# Shaping a minibinder against a PaaI family thioesterase

The target is a bacterial thioesterase of the PaaI family, and the sequence used here may represent a single domain of the protein.

Target sequence: MENPSLPDLENWNPGADPLMQTMGFVRLLATDPEEGRACVEFEAKRHQCHSGNVIQGGFVTGWIDNAMATAVLLKTDFERVVMSLEIKVSFYRATNPGRVVAEGWVERIGKRTAFTAGLLRTPEGEILARATSTIMLGSAGK

The starting design is a minibinder of 77 residues: MRIITALEPFEEGGYRVQPVRVELDDGRVVEIVLYGFLDAPPSELPRLVRQALRLARAFGGFSELSPEAQRRLEAAR

Co-folded model of the target and the binder:
């Protein structure tokens, strides 16, 4: 099988992906494919709050998971399928609606498994949560 | 795809970024930001653009451009 090609953009509509609309994806702030790092900006929205003005922990987890998985995709040049096996999150402070930044990076990568770490912070740098993850690496396009 | 415009890299939020305007195979024109090899020679730009497009597919959309990137791309029209 050939190397993964560019996405099939004829069938891809950037505005039609309800998952990333639900997660509030805004933009990539930075990437480092050699080290396996990604910084991703999301908009935390009021409808994601469980009570009061506090974002439900599942969204916090999902944002950091996204950044950690993206770091592995970059590190492997999108040649591996990534599937999270385990995510552990420590919540340090409440996350409120507004812009948030998820950072993820590869700490170890082997043939079948990657270990990552990540965090969620405000744009100003206040750490809201930290995470680690174990990711299974599968073959893409085989 | 075809690179229409590649701006000079600049620094934003502690990262070096390079805005580009790209024509996709279906004729759509998109504006994206490249990371990584920010001072890459022109021969590397197609590879960096392909990586950025793969990221856009993984996220289900293109990144919103920062105000600075938008201003620079608009000025280069």
């Amino acid at each position: 099988m050939e190397n993964p090609s560019l996405p099939d953009l004829e069938n891809w509509n950037p505005g039609a992906d309800p998952l990333m609309q639900t997660m509030g994806f805004v933009r990539l702030l930075a990437t480092d494919p050699e080290e396996g790092r990604a910084c991703v900006e999301f908009e935390a929205k009021r409808h994601q709050c469980h009570s009061g003005n506090v974002i439900q922990g599942g969204f916090v987890t999902g944002w950091i998971d996204n950044a950690m998985a993206t770091a592995v995709l970059l590190k492997t040049d999108f040649e591996r399928v990534v599937m999270s096996l385990e995510i552990k999150v420590s919540f340090y402070r409440a996350t409120n609606p507004g812009r948030v930044v998820a950072e993820g990076w590869v700490e170890r990568i082997g043939k079948r498994t990657a270990f990552t770490a990540g965090l969620l912070r405000t744009p100003e740098g206040e750490i809201l949560a930290r995470a680690t993850s174990t990711i299974m690496l599968g073959s893409a396009g085989k | 795809m075809r690179i229409i415009t590649a701006l000079e890299p600049f620094e934003e939020g502690g990262y070096r970024v390079q805005p580009v305007r790209v024509e996709l195979d279906d004729g759509r024109v998109v504006e994206i930001v490249l990371y990584g090899f920010l001072d890459a020679p022109p021969s590397e730009l197609p590879r960096l653009v392909r990586q950025a497009l793969r990221l856009a597919r993984a996220f289900g959309g293109f990144s919103e451009l920062s105000p600075e990137a938008q201003r620079r791309l608009e000025a280069a029209r």

The site centers on a target strand running from Val26 through Thr31, which offers both side chains and backbone groups to a partner. Nearby, Met20, Phe25, Leu28, Val40, Leu74 and Phe78 provide hydrophobic surface, and a loop toward the target's N terminus adds Leu9, Trp12 and Pro14. The binder meets this site with its first helix, part of its sheet and adjoining loops.

All structures and outcomes here are computed rather than measured, with each effect drawn from a comparison of predicted interfaces. Each step makes one mutation in the incumbent, the best design so far.

## 1. F59V

Introducing F59V is predicted to lower binding to the target. Phe59, on the binder's first helix, nestles among target Met20, Phe25, Leu28, Val40, Asn66 and Thr70. The valine variant cannot be placed reliably on the target, probably because its short side chain leaves much of this pocket empty.

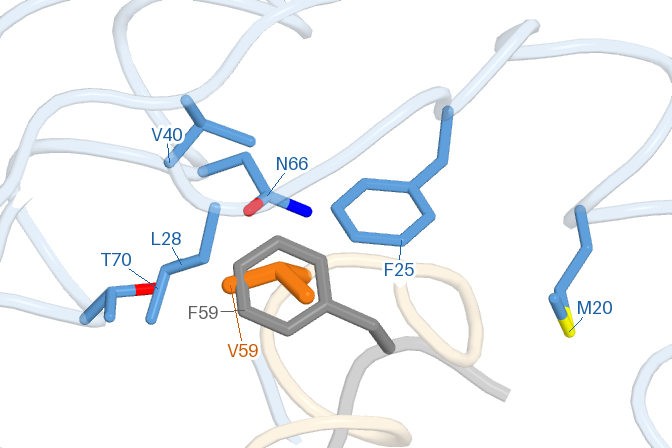
F59V beside target Met20, Phe25 and Leu28, with the old side chain in gray, the new one in orange and target residues in blue. Each close-up shows one of several predicted models, with close polar atoms joined by dashes; the text counts only contacts that most of the models share.

## 2. R28L

The R28L variant shows poorer predicted binding. Binder Arg28, on the fourth strand, donates a hydrogen bond to the backbone of target Trp12. A leucine side chain cannot do so, and the variant's position on the target is uncertain. Either the missing bond or the loss of polarity could be responsible.

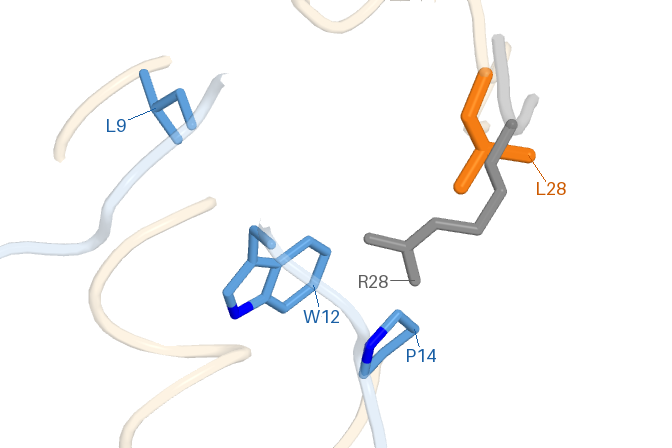
R28L with target Leu9, Trp12 and Pro14.

## 3. R28W

Computed comparison places R28W below the incumbent. Tryptophan keeps a hydrogen bond donor, but carries it on a rigid, largely hydrophobic ring, and no dependable complex emerges. Bulk apparently does not replace the flexible, polar arginine beside target Trp12.

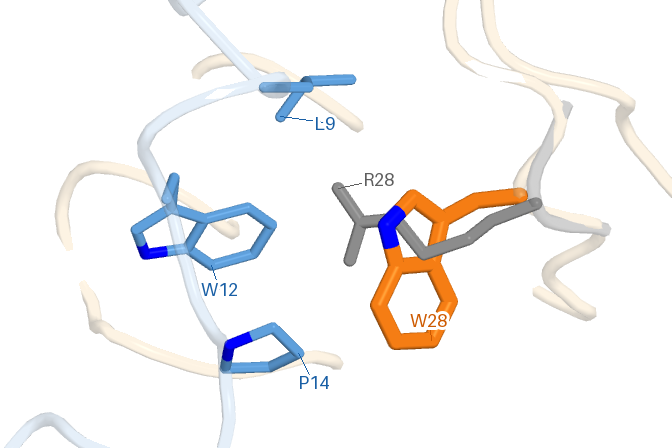
R28W laid onto the earlier design's pose, near target Leu9, Trp12 and Pro14.

## 4. E64R

Applied to the incumbent, E64R disfavors binding in the model. Glu64, in a binder loop, rests against target Val26 and pairs with it backbone to backbone. It also engages target Arg27 through a backbone hydrogen bond and a salt bridge. The variant has no clear binding mode, plausibly because reversing the charge brings two arginines together.

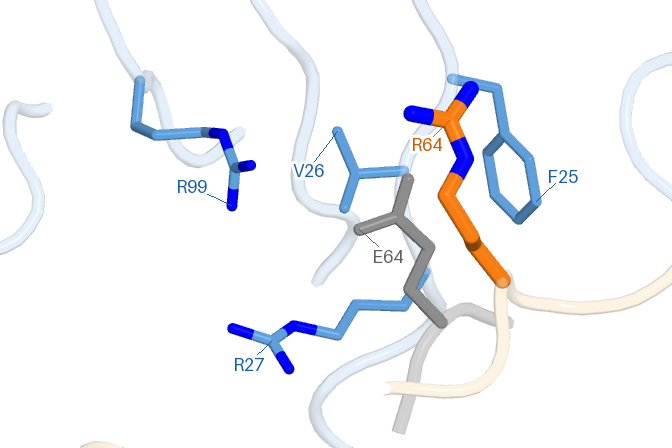
E64R with target Phe25, Val26, Arg27 and Arg99.

## 5. R54V

The model says R54V weakens the interface with the target. Arg54, on the binder's first helix, forms a salt bridge with target Asp77 and lies against Phe78. Valine lacks both the charge and the reach, and is a poorer helix former. Any of these may explain why the variant finds no settled position. The starting design remains the incumbent.

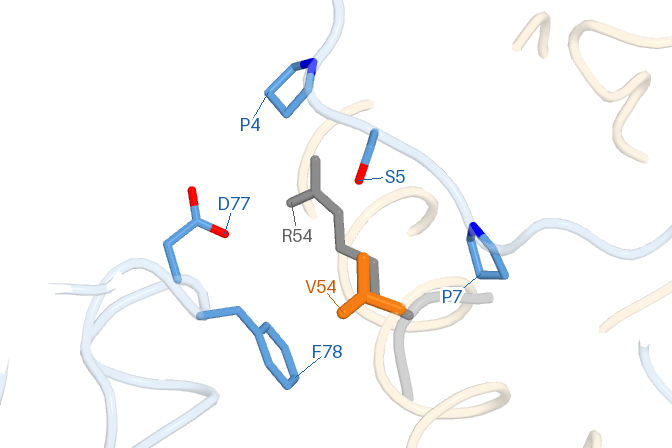
R54V with target Pro7, Asp77 and Phe78.

## 6. Y35A

Given Y35A, the variant is expected to surpass the incumbent in binding the target. Tyr35, on the binder's fourth strand, covers target Leu28 through Thr31 and hydrogen bonds to the backbone of Leu28. Alanine still touches Leu28, Leu29 and Ala30, and its own backbone now bonds to Thr31. Elsewhere, binder Glu64 loses its salt bridge with target Arg27.

A reasonable inference is that removing the ring lets the binder strand sit more comfortably against the target strand, outweighing the lost contacts. Y35A is carried forward.

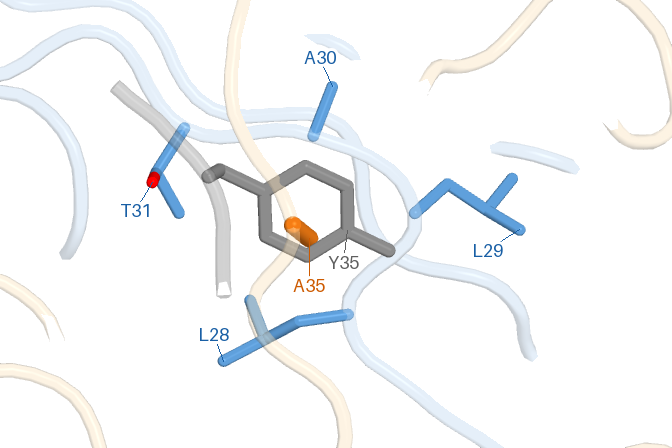
Y35A along target Leu28, Leu29, Ala30 and Thr31.

## 7. Y15V

Introducing Y15V is predicted to lower binding sharply. In the new incumbent, Tyr15 on the binder's third strand lies over target Leu29 and Ala30 and hydrogen bonds to Arg121. Valine offers neither the broad ring nor the hydroxyl, which may be why no trustworthy complex results.

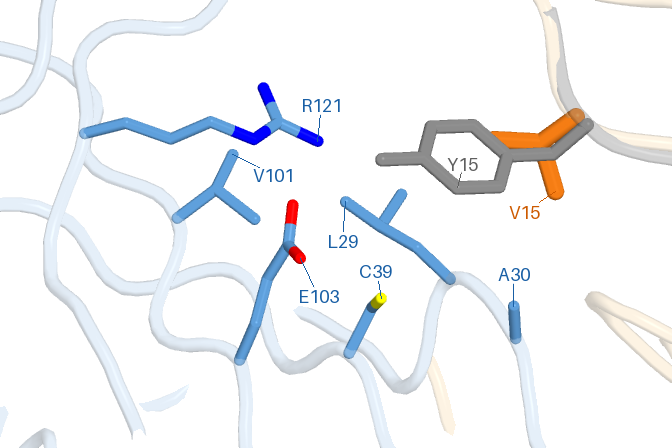
Y15V laid onto the earlier design's pose, near target Leu29, Ala30 and Arg121.

## 8. S63Y

The S63Y variant shows much poorer modelled binding. Ser63, in a binder loop, touches target Arg27 and hydrogen bonds to the backbone of Leu28. With tyrosine, the binder's placement becomes doubtful. Serine bonds at close range, and a large ring probably cannot fit so near the target strand.

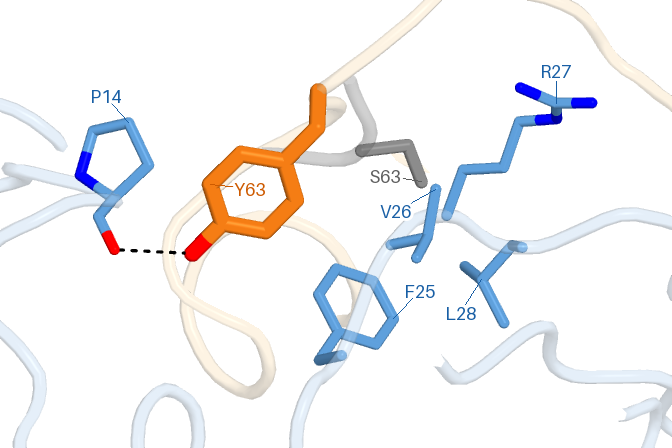
S63Y with target Val26, Arg27 and Leu28.

## 9. F59G

The prediction ranks F59G below the incumbent. Binder Phe59 contacts target Met20, Phe25, Leu28, Asn66 and Thr70, whereas glycine only grazes Met20. Binder Arg57 gains contact with target Leu9, while binder Glu64 loses its backbone hydrogen bond to target Arg27. The vacated pocket is the likeliest cause, although glycine may also loosen the helix.

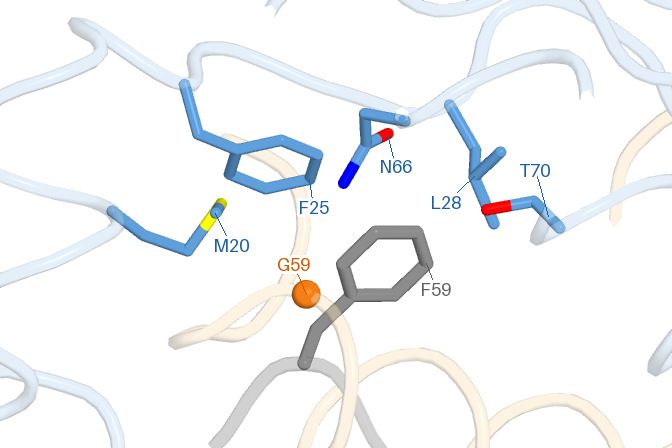
F59G with target Met20, Phe25, Leu28, Asn66 and Thr70.

## 10. Y15L

Applied to the incumbent, Y15L is computed to disfavor binding strongly. Leucine is longer than valine and might seem a better cover for target Leu29 and Ala30, yet this variant also lacks a reliable fit. Hydrophobicity alone appears insufficient here. Both substitutions remove the ring together with the hydroxyl that can bond to target Arg121, so we cannot separate the two contributions.

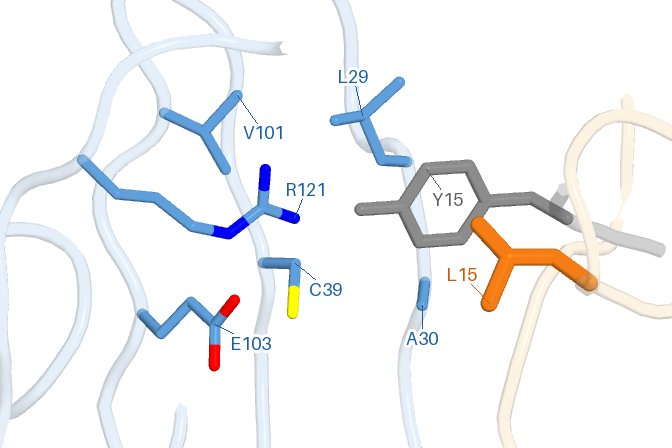
Y15L with target Leu29, Ala30 and Arg121.

## 11. A35V

According to the model, A35V leaves the interface about as strong as before. Valine keeps the backbone hydrogen bond to target Thr31, while its packing shifts from Leu28, Leu29 and Ala30 to Leu29, Ala30 and Thr31. The salt bridge between binder Glu64 and target Arg27 returns, with no net benefit. This strand position seems to accept either small side chain, and the incumbent keeps alanine.

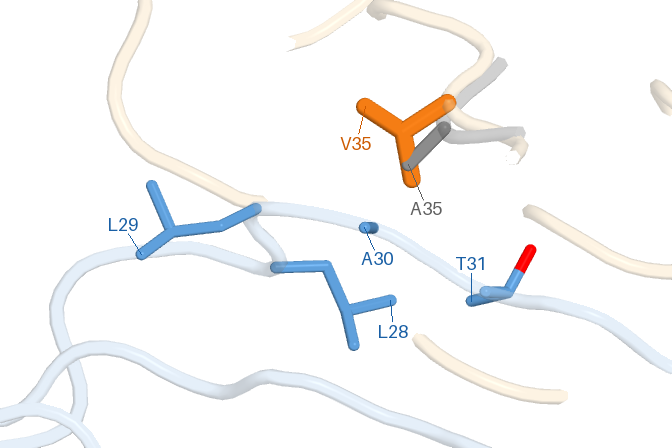
A35V along target Leu28, Leu29, Ala30 and Thr31.

## 12. F59V

Given F59V, now alongside Y35A, the variant is expected to fall short of the incumbent. This time the complex is clear enough to read. Of the target residues surrounding the phenylalanine, valine reaches only Phe25, and binder Phe62 also loses contact with target Trp12. This supports the inference from step 1 that the pocket needs a larger occupant.

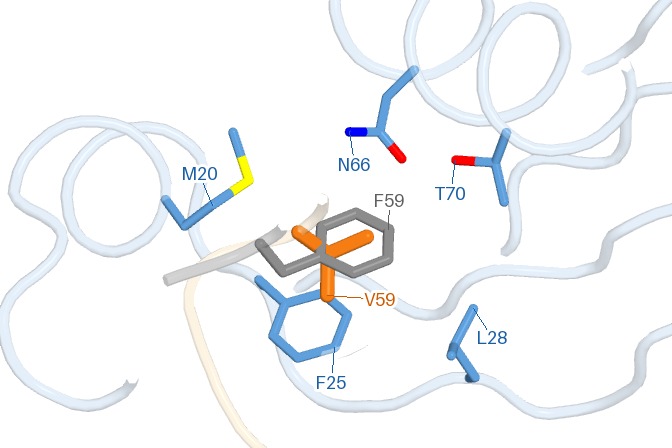
F59V with target Met20, Phe25, Leu28, Asn66 and Thr70.

## 13. F62D

Introducing F62D brings a large drop in predicted binding. Phe62, in a binder loop, lies against target Trp12 and Pro14, whose rings are natural partners for an aromatic side chain. The aspartate variant cannot be positioned with confidence. A short, charged group would cover little of this surface and be costly to shield from water.

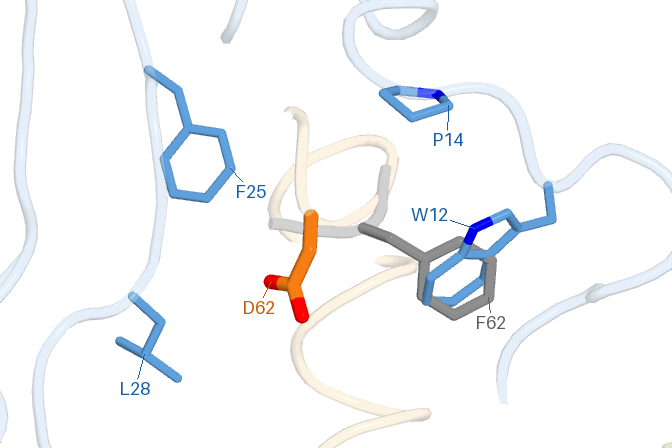
F62D with target Trp12, Pro14, Phe25 and Leu28.

## 14. R28D

The R28D variant shows essentially unchanged binding in the prediction. In this incumbent, binder Arg28 hydrogen bonds to the backbone of target Leu9. Aspartate merely brushes target Glu10, while binder Phe37 gains contact with target Cys39.

The arginine's bond thus looks dispensable. Taken with steps 2 and 3, the result suggests that polarity matters more here than positive charge, though those steps used the starting design. Arg28 stays.

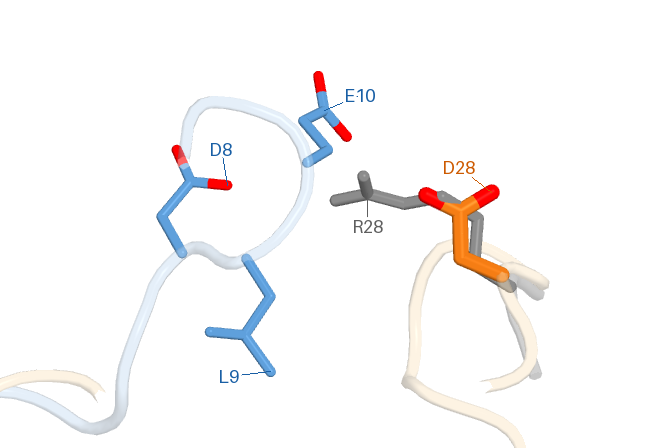
R28D with target Asp8, Leu9 and Glu10.

## 15. L38R

Computed comparison places L38R far above the incumbent. Leu38, in a binder loop, has no consistent contact with the target, whereas arginine forms a salt bridge with target Asp32. The binder's first helix gains contacts too: Gln51 hydrogen bonds to target Asp77 and meets Phe78, and Leu55 reaches target Thr70. Binder Ala35 loses contact with target Leu29.

The new charge pair probably anchors the loop and helps the helix settle, so the benefit may extend well beyond one salt bridge. L38R joins Y35A in the incumbent.

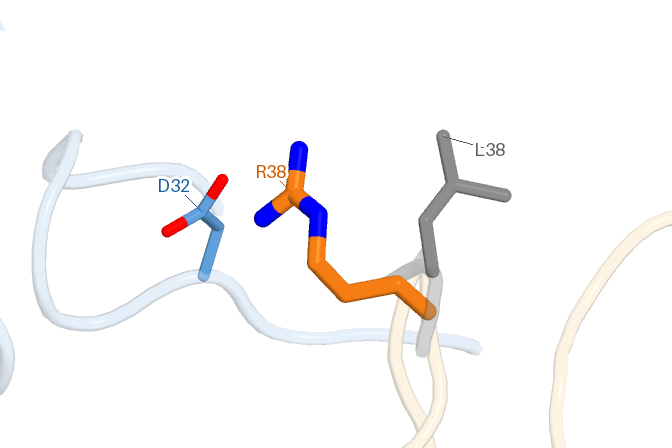
L38R with target Asp32.

## 16. A52H

Applied to the incumbent, A52H is roughly neutral for predicted binding. Ala52, on the binder's first helix, makes no persistent target contact, and histidine only skims target Leu28. Binder Ala35 loses a backbone hydrogen bond to target Thr31, and binder Phe59 loses contact with target Val40. The contacts do not explain why these losses cost so little. The mutation is not retained.

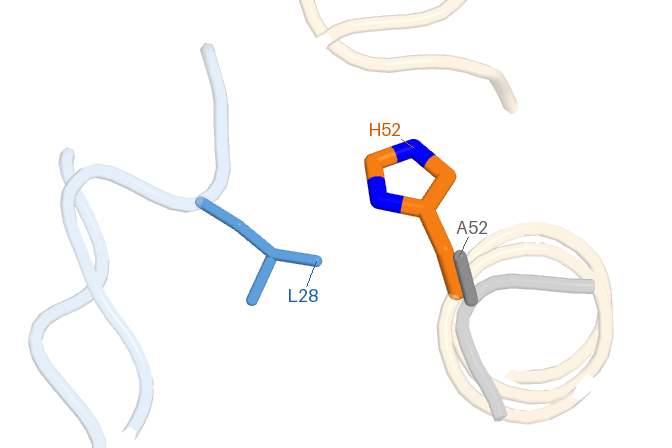
A52H with target Leu28.

## 17. A56Y

The model says A56Y leaves interface strength about the same. Ala56, on the same binder helix, touches target Trp12, while tyrosine leans on target Leu28 instead. The Thr31 hydrogen bond and Val40 contact are lost as in step 16. The new packing may simply offset what is given up, and the incumbent stands.

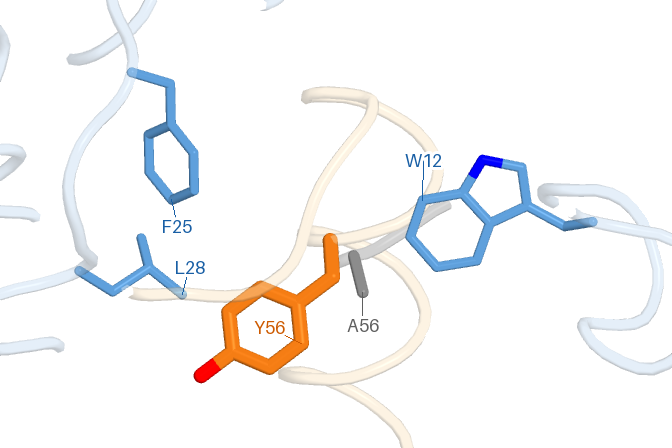
A56Y with target Trp12, Phe25 and Leu28.

## The resulting design

The best design of the series is Y35A/L38R. It ranks far above the start in predicted binding, and its interface is modelled with confidence.

Final sequence: MRIITALEPFEEGGYRVQPVRVELDDGRVVEIVLAGFRDAPPSELPRLVRQALRLARAFGGFSELSPEAQRRLEAAR

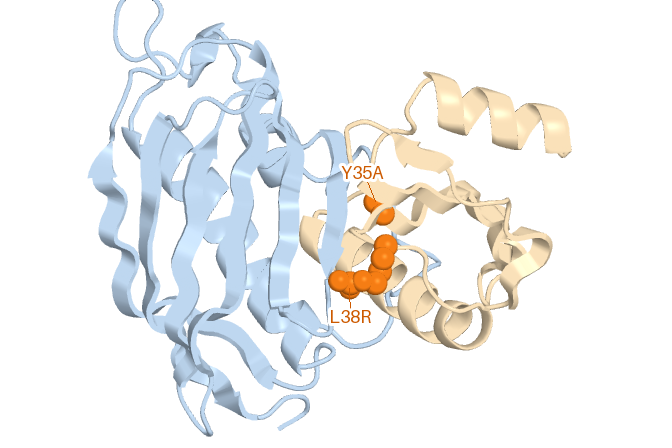
The whole final complex, with the target in pale blue, the binder in pale orange and the Y35A/L38R side chains as orange spheres.

## What this target wants from a binder

The predictions favor aromatic side chains at three binder positions: Phe59 in the pocket around target Met20, Phe25 and Leu28, Phe62 against target Trp12 and Pro14, and Tyr15 across target Leu29 and Ala30 with a hydrogen bond to Arg121. Binder Leu55 extends the hydrophobic contact to target Leu74 and Phe78, although no step tests it.

Close to the target strand, they favor small residues, with alanine or valine at binder position 35 and serine at 63. Among charged residues, they favor arginine at 38 opposite target Asp32, along with keeping binder Arg54 and Glu64. Neither of the last two retains its starting salt bridge in the final model, so their value may lie in packing, backbone geometry or general charge compatibility.

Binder position 28 appears to prefer a polar residue, while the larger side chains tried at 52 and 56 add nothing evident. The predictions argue against shrinking the aromatic anchors, placing aspartate at 62, reversing the charge at 64, or crowding the target strand with tyrosine at 35 or 63.